# Nanobody substitutions against a Pseudomonas Ada domain

The target is an Ada metal-binding domain-containing protein from Pseudomonas.

Target sequence: MNIQTALLPPHAEMVRAMLERDTAYEGVFFTAVKTTGIFCRPSCTARKPKPENVEFFAHADDCLSAGYRACLRCKPLDAAAIAPDWVQR

Starting nanobody, numbered sequentially like the target: QVQLVESGGGLVQAGGSLRLSCAASGITLRSANTGWYRQAPGKERELVAGIIKRSSKAYYADSVKGRFTISRDNAKNTVYLQMNSLKPEDTAVYYCAARRRPYSSSDYWGQGTQVTVSS

Predicted complex (target, then binder):
Amino acid sequence: MNIQTALLPPHAEMVRAMLERDTAYEGVFFTAVKTTGIFCRPSCTARKPKPENVEFFAHADDCLSAGYRACLRCKPLDAAAIAPDWVQR
Amino acid sequence: QVQLVESGGGLVQAGGSLRLSCAASGITLRSANTGWYRQAPGKERELVAGIIKRSSKAYYADSVKGRFTISRDNAKNTVYLQMNSLKPEDTAVYYCAARRRPYSSSDYWGQGTQVTVSS
């Protein structure tokens, strides 16, 4: 079953985490900015988009399938963001 | 190979409590985002609660907030769902799910445990 909402936090929590750059949500969701076509980590240091211009995805490949490209600043496809959690401490 | 095994389901009267367990092997839950989901007959699977890797931060569906508590025991590599003040509407198959990596939609799911709340 490939239901995006099945593994996503409630919308209001994701909006809060994005606006606060809450690093606890790293790997929990990705922020796709409709106006730029770019997707980011929740912790991205770039200017915060308006919430109405964002959609959220549970997985990076869903962002790619939807036509978004990876942010060059936060590099959401880098190994630290998507690597097997075995190596993250 | 990753395996998630749910237990603790059963039949309980409305107002009662149950504690579900999700024991994991092949994946370290401290380093994984884990959640509980449920599916009632004829309905889509829905979020119940989630707990974030390397922290005690948790989130809940509005329908269970204040009644259910998710927790993780890192030493036992197990995630729990304490369900209090159960209602007939909570009747469903409850699934544990874990995400080791955020790139693909390949998440790990348990087989589910039935919770039935009678009035």
């Amino acid at each position: 079953m490939n239901i995006q909402t099945a593994l996503l936090p409630p919308h209001a929590e994701m909006v809060r985490a994005m606006l606060e750059r809450d690093t606890a949500y790293e790997g929990v969701f990705f922020t796709a900015v409709k106006t730029t076509g770019i997707f980011c980590r929740p912790s991205c240091t770039a200017r915060k988009p308006k919430p109405e211009n964002v959609e959220f995805f549970a997985h990076a490949d869903d962002c790619l399938s939807a036509g978004y490209r990876a942010c060059l600043r936060c590099k959401p496809l880098d190994a630290a963001a998507i690597a097997p959690d075995w190596v993250q401490r | 190979q990753v395996q998630l095994v749910e237990s603790g389901g059963g039949l309980v009267q409305a107002g009662g409590s149950l504690r579900l367990s999700c024991a994991a092997s092949g994946i370290t839950l401290r380093s994984a985002n884990t959640g509980w989901y449920r599916q009632a007959p004829g309905k889509e699977r829905e979020l119940v609660a989630g707990i974030i890797k390397r922290s005690s931060k948790a989130y809940y569906a509005d329908s269970v907030k204040g009644r259910f508590t998710i927790s993780r025991d890192n030493a036992k590599n197990t995630v729990y769902l304490q369900m209090n003040s159960l209602k007939p509407e909570d009747t469903a198959v409850y699934y544990c799910a874990a995400r080791r990596r955020p790139y693909s939609s390949s998440d790990y799911w348990g087989q589910g445990t039935q919770v039935t709340v009678s009035s």

Every structure and binding outcome here is a computed prediction, not a measurement.

## Mutant 1

Q: Do the nanobody substitutions R54->N and R99->V damage the interface?

A: No, predicted binding holds, and the starting design remains the parent. In CDR2, R54 only grazes target D85, and N54 makes no lasting contact. In CDR3, R99 hydrogen-bonds to the backbone of target G27, V28 and A58, whereas V99 just brushes target L7 and H59. Binder Y59 gains contact with target Y25, which may partly compensate.

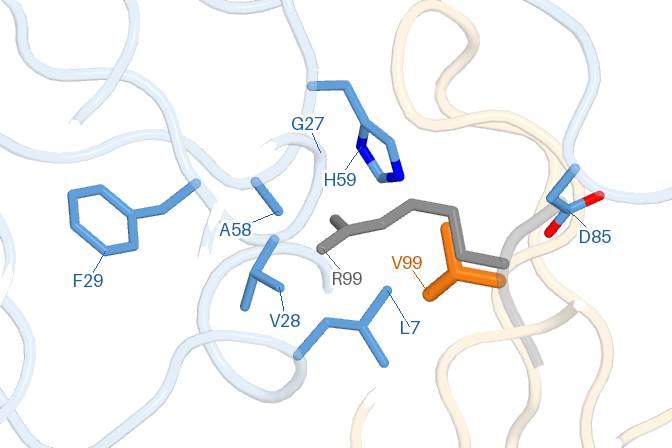
R99->V near target G27, V28, A58 and H59, with the old side chain gray, the new one orange and target residues blue. Dashes in these pictures mark polar contacts in a single prediction; only those that persist from model to model count as bonds in the text.

## Mutant 2

Q: Do I52->M and S104->D weaken or strengthen binding?

A: They weaken predicted binding, so the parent stays. I52 in CDR2 nestles against target A24, Y25 and V28, while S104 in CDR3 hydrogen-bonds through its backbone to target H59. The mutant cannot be placed reliably, but flexible methionine may fit that hydrophobic patch less well.

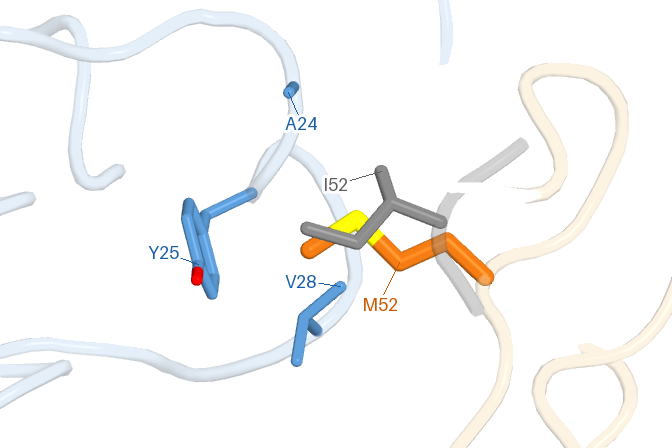
I52->M beside target A24, Y25 and V28.

## Mutant 3

Q: How do R54->Y and Y103->M affect recognition of the target?

A: Predicted recognition suffers, and both are dropped. R54 contributes little contact, but Y103 in CDR3 lies against target A60, D61, L77 and I82. Losing its broad ring is a plausible cause, though the mutant's placement is uncertain.

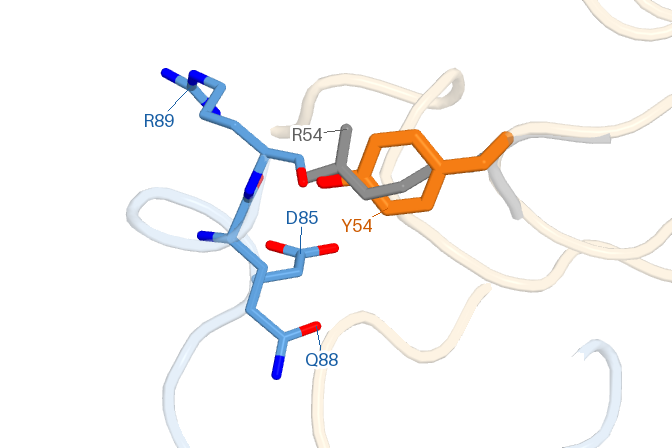
R54->Y, overlaid on the parent's pose, near target D85, Q88 and R89.

## Mutant 4

Q: How do R30->H and Y59->W change binding?

A: They erode predicted binding, and the parent stands. R30 in CDR1 has no persistent target contact, while Y59 in CDR2 rests on target P9 and P10. Aromatic rings suit prolines, but tryptophan may be too bulky here. No dependable model of the complex emerges to check this.

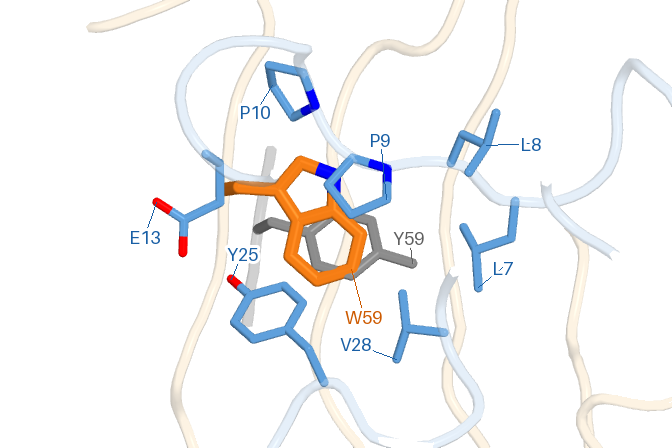
Y59->W near target L7, P9 and P10.

## Mutant 5

Q: Should the combination of K57->N and R99->E be avoided?

A: Yes, predicted binding drops, so neither is kept. K57 in CDR2 forms a salt bridge with target D22 and leans on target Y25, despite the like charge of target R16 nearby. Asparagine cannot make that bridge, and glutamate cannot donate R99's hydrogen bonds. Either could matter, as the new binding mode is unresolved.

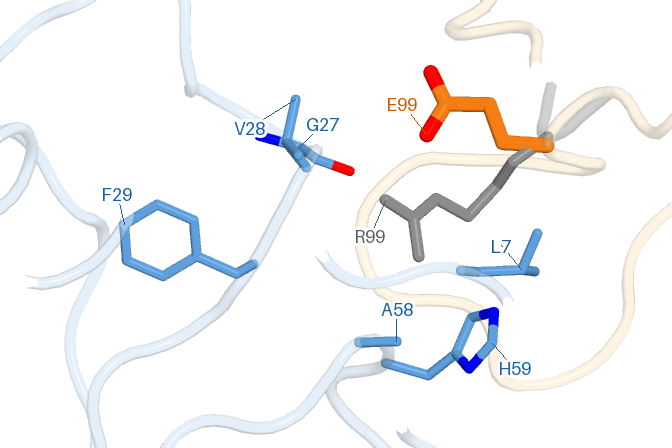
R99->E, overlaid on the parent's pose, near target G27, V28 and A58.

## Mutant 6

Q: Do K57->V and D107->I damage the interface?

A: Yes, binding is expected to suffer, and the parent is retained. These hydrophobic side chains can supply neither K57's salt bridge to target D22 nor the hydrogen bond from D107, in CDR3, to target H59. Without a trustworthy pose, their effects cannot be separated.

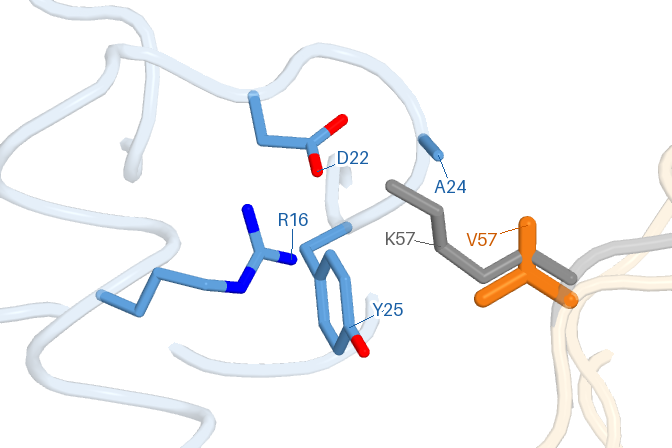
K57->V near target R16, D22 and Y25.

## Mutant 7

Q: Do Y59->R and R99->L weaken or strengthen binding?

A: They weaken computed binding and are discarded. The mutant's position is uncertain, but it lacks both the ring against target P9 and P10 and R99's hydrogen-bonding group. Since mutant 1 tolerates losing R99, Y59->R is the likelier cause.

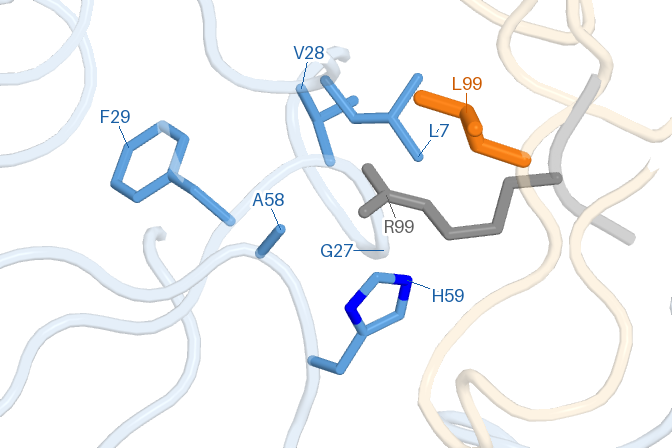
R99->L, overlaid on the parent's pose, near target G27, V28 and A58.

## Mutant 8

Q: What do I52->V and Y103->W do to recognition?

A: Predicted recognition declines, leaving the parent unchanged. Valine may underfill the patch at target A24, Y25 and V28, while tryptophan may crowd the site by target A60 and L77. Both substitutions are conservative, which hints that shape matters, although no reliable complex is obtained.

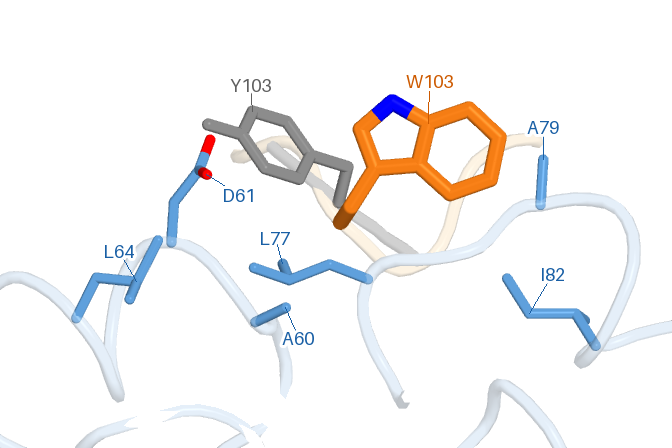
Y103->W near target A60, D61, L77 and I82.

## Mutant 9

Q: Briefly, how do N33->L and D107->L change binding?

A: They greatly boost predicted binding, and this mutant becomes the parent. N33 in CDR1 only skims target G27 and V28, whereas L33 sits against target L7 and V28. L107 trades D107's hydrogen bond to target H59 for contact with target A6 and L7. Binder Y37, Y59 and R99 also gain hydrogen bonds to the backbone there.

The leucines probably bury target L7 and steady its loop, though neither earns the credit alone. The similar D107->I in mutant 6 may be undone by its partner substitution or its different branching.

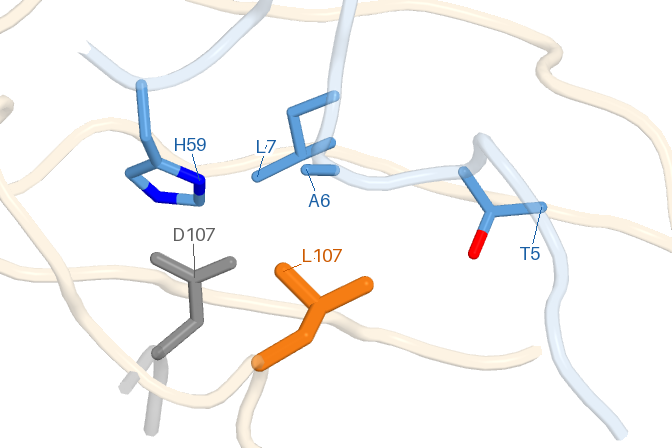
D107->L near target A6, L7 and H59.

## Mutant 10

Q: Should K53->R with R101->S be avoided?

A: No, the pair boosts predicted binding and joins the parent. K53 in CDR2 hardly reaches target E26, but R53 forms a salt bridge with target D85, perhaps helped by arginine's longer reach. In CDR3, R101 grazes target H59, and S101 lightly touches target H59 and W86. Binder A97 also meets target L7. The new bridge is a plausible but unisolated cause.

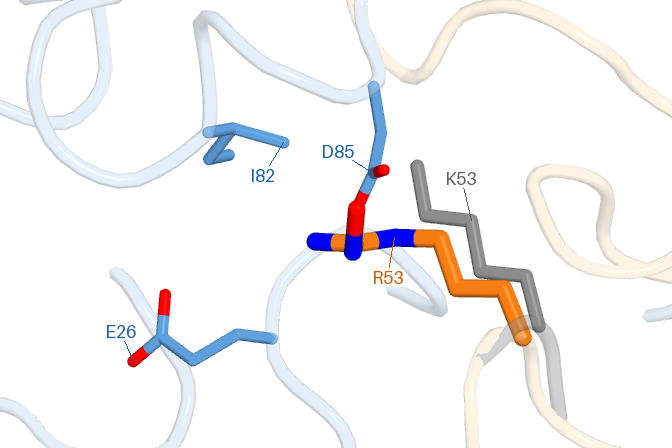
K53->R near target E26, I82 and D85.

## Mutant 11

Q: Do Y59->G and P102->E damage the interface?

A: Yes, predicted binding suffers severely, and the parent stays. Glycine removes the side chain that covers target P9 and P10. P102 in CDR3 fits against target G27, F30 and W86, a largely nonpolar site likely to disfavor glutamate. The mutant has no convincing placement to confirm either explanation.

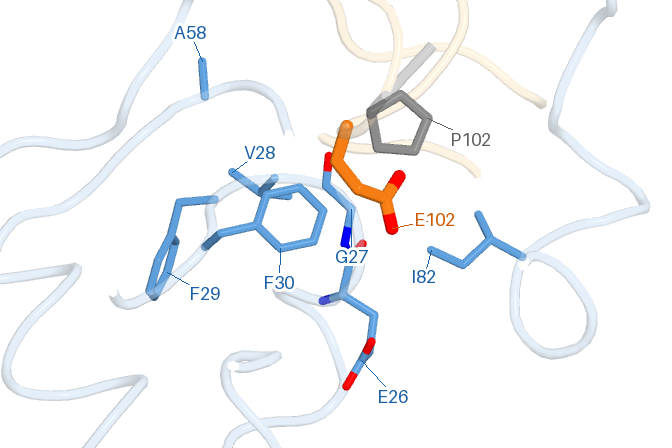
P102->E, overlaid on the parent's pose, near target G27, F30 and I82.

## Mutant 12

Q: Do L33->M and P102->L weaken or strengthen binding?

A: They sharply weaken predicted binding and are not kept. M33 preserves the contacts with target L7 and V28. L102 keeps target F30 and a backbone hydrogen bond with target A60, but exchanges target G27 and W86 for I82. The nanobody also settles differently. Proline's compact, rigid ring may hold CDR3 in shape, which would fit mutant 11 too.

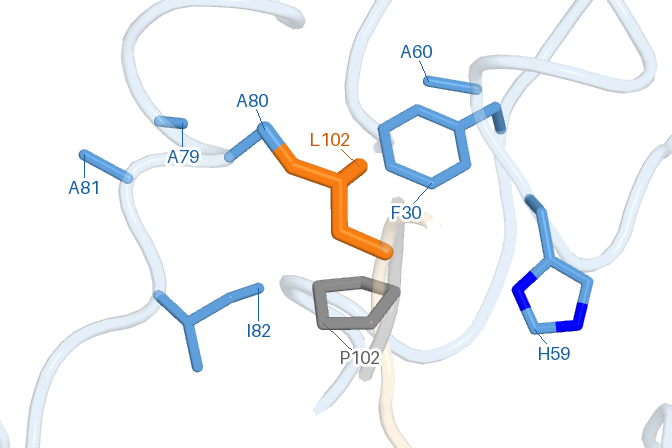
P102->L near target F30, A60 and I82.

## Mutant 13

Q: How do I52->R and R99->L affect recognition?

A: Predicted recognition falls steeply, so the parent stands. The nanobody repositions, with R52 leaving target A24, Y25 and V28 to contact target L7 and P9 and form a salt bridge with target E13. L99 lacks R99's hydrogen bonds and lies against target Q4, while binder L33 loses target V28. The new bridge apparently cannot replace the lost fit.

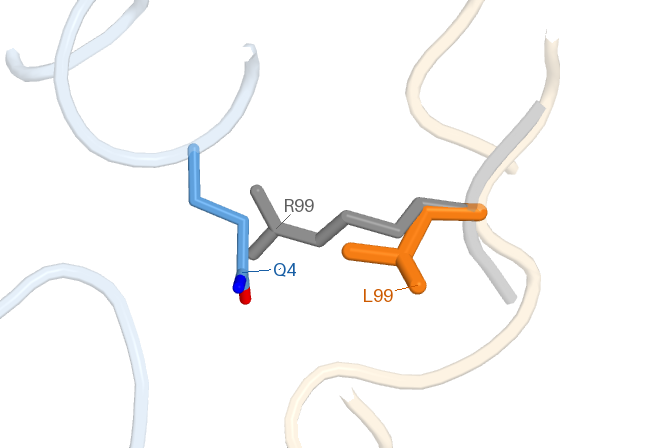
R99->L near target Q4, with the parent overlaid on the new pose.

## Mutant 14

Q: In short, how do G35->S and K57->S change binding?

A: They heavily erode predicted binding, and both are dropped. Position 35 in CDR1 only brushes target L7 before and after. S57 loses the bridge to target D22 and the contact with target Y25, merely grazing target A24. That loss could also explain mutants 5 and 6, though S35 may contribute here, since binder A97 no longer meets target L7.

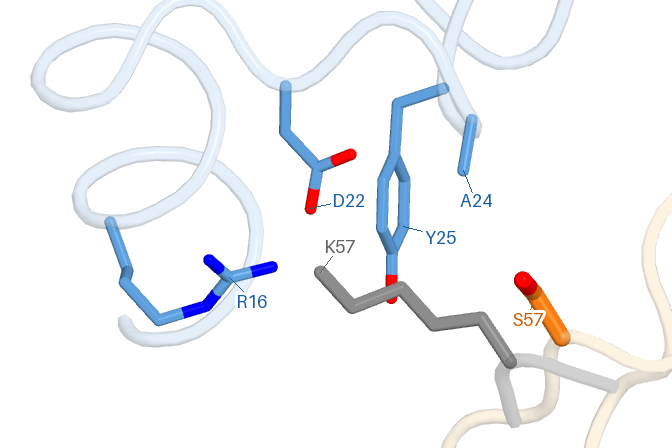
K57->S near target D22, A24 and Y25.

## Mutant 15

Q: Should I52->Y with S105->E be avoided?

A: Yes, predicted binding drops sharply, and the parent is retained. Tyrosine may be too large for isoleucine's place against target A24, Y25 and V28. S105 in CDR3 scarcely contacts target H59, and glutamate would bring negative charge toward target D61 and D62. The pose is too uncertain to test either idea.

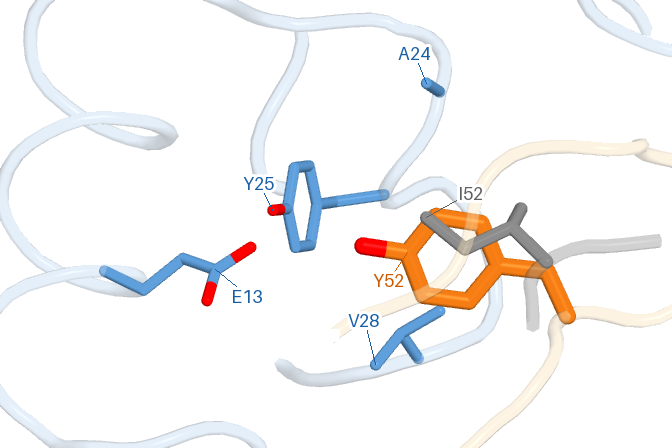
I52->Y near target A24, Y25 and V28.

## Mutant 16

Q: Do T34->A and S105->K damage the interface?

A: No, they benefit predicted binding and are carried forward. Position 34 in CDR1 grazes target L7 either way. Unlike serine, K105 lies along target H59 and forms a salt bridge with target D62. Binder S101 now rests on target W86, and Y103 gains target F30 while losing its backbone hydrogen bonds with target A60 and D61. Charge complementarity probably helps, consistent with mutant 15, although T34->A may contribute.

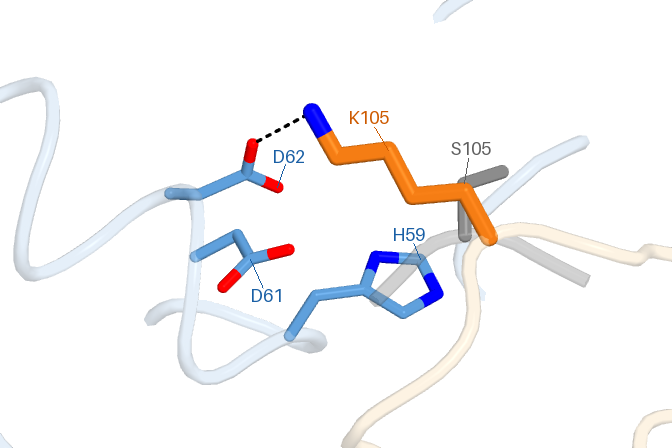
S105->K near target H59, D61 and D62.

## What the target wants from a binder

Mutant 16 is the best design, with a confidently modelled interface and far better predicted binding than the start. It carries N33->L, T34->A, K53->R, R101->S, S105->K and D107->L.

Final sequence: QVQLVESGGGLVQAGGSLRLSCAASGITLRSALAGWYRQAPGKERELVAGIIRRSSKAYYADSVKGRFTISRDNAKNTVYLQMNSLKPEDTAVYYCAARRSPYSKSLYWGQGTQVTVSS

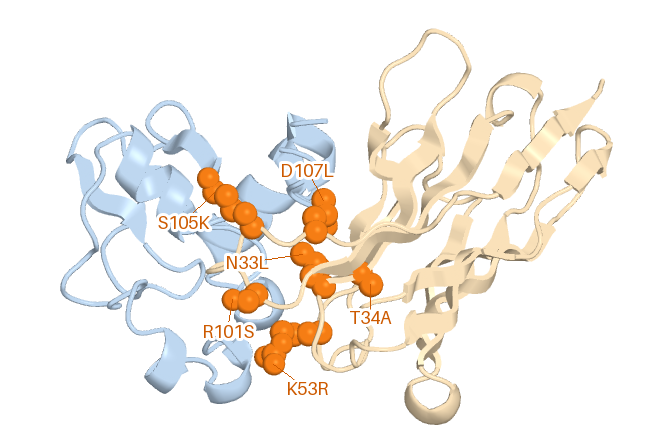
The final complex, with the target pale blue, the nanobody pale orange and the changed side chains as orange spheres.

Because the substitutions come in pairs, preferences at single positions are inferences. The predictions favor hydrophobic cover for the target's N-terminal stretch. In the final model, binder L33 meets target L7 and V28, L107 meets target T5, and framework Y37 hydrogen-bonds to the backbone of target Q4 and L7.

They also favor closely fitting nonpolar and aromatic side chains: binder I52 against target A24, Y25 and V28, Y59 against target P9 and P10, and P102 and Y103 against target F30 and W86. Positive charges suit the acidic sites, with binder R53 and R54 at target D85, K57 at target D22 and K105 at target D62. Binder R99 hydrogen-bonds to the target backbone, yet one mutant tolerates its loss.

The predictions argue against replacing binder I52, K57, Y59, P102 or Y103, even with similar residues, and against acidic side chains in CDR3 at positions 99, 102, 104 and 105.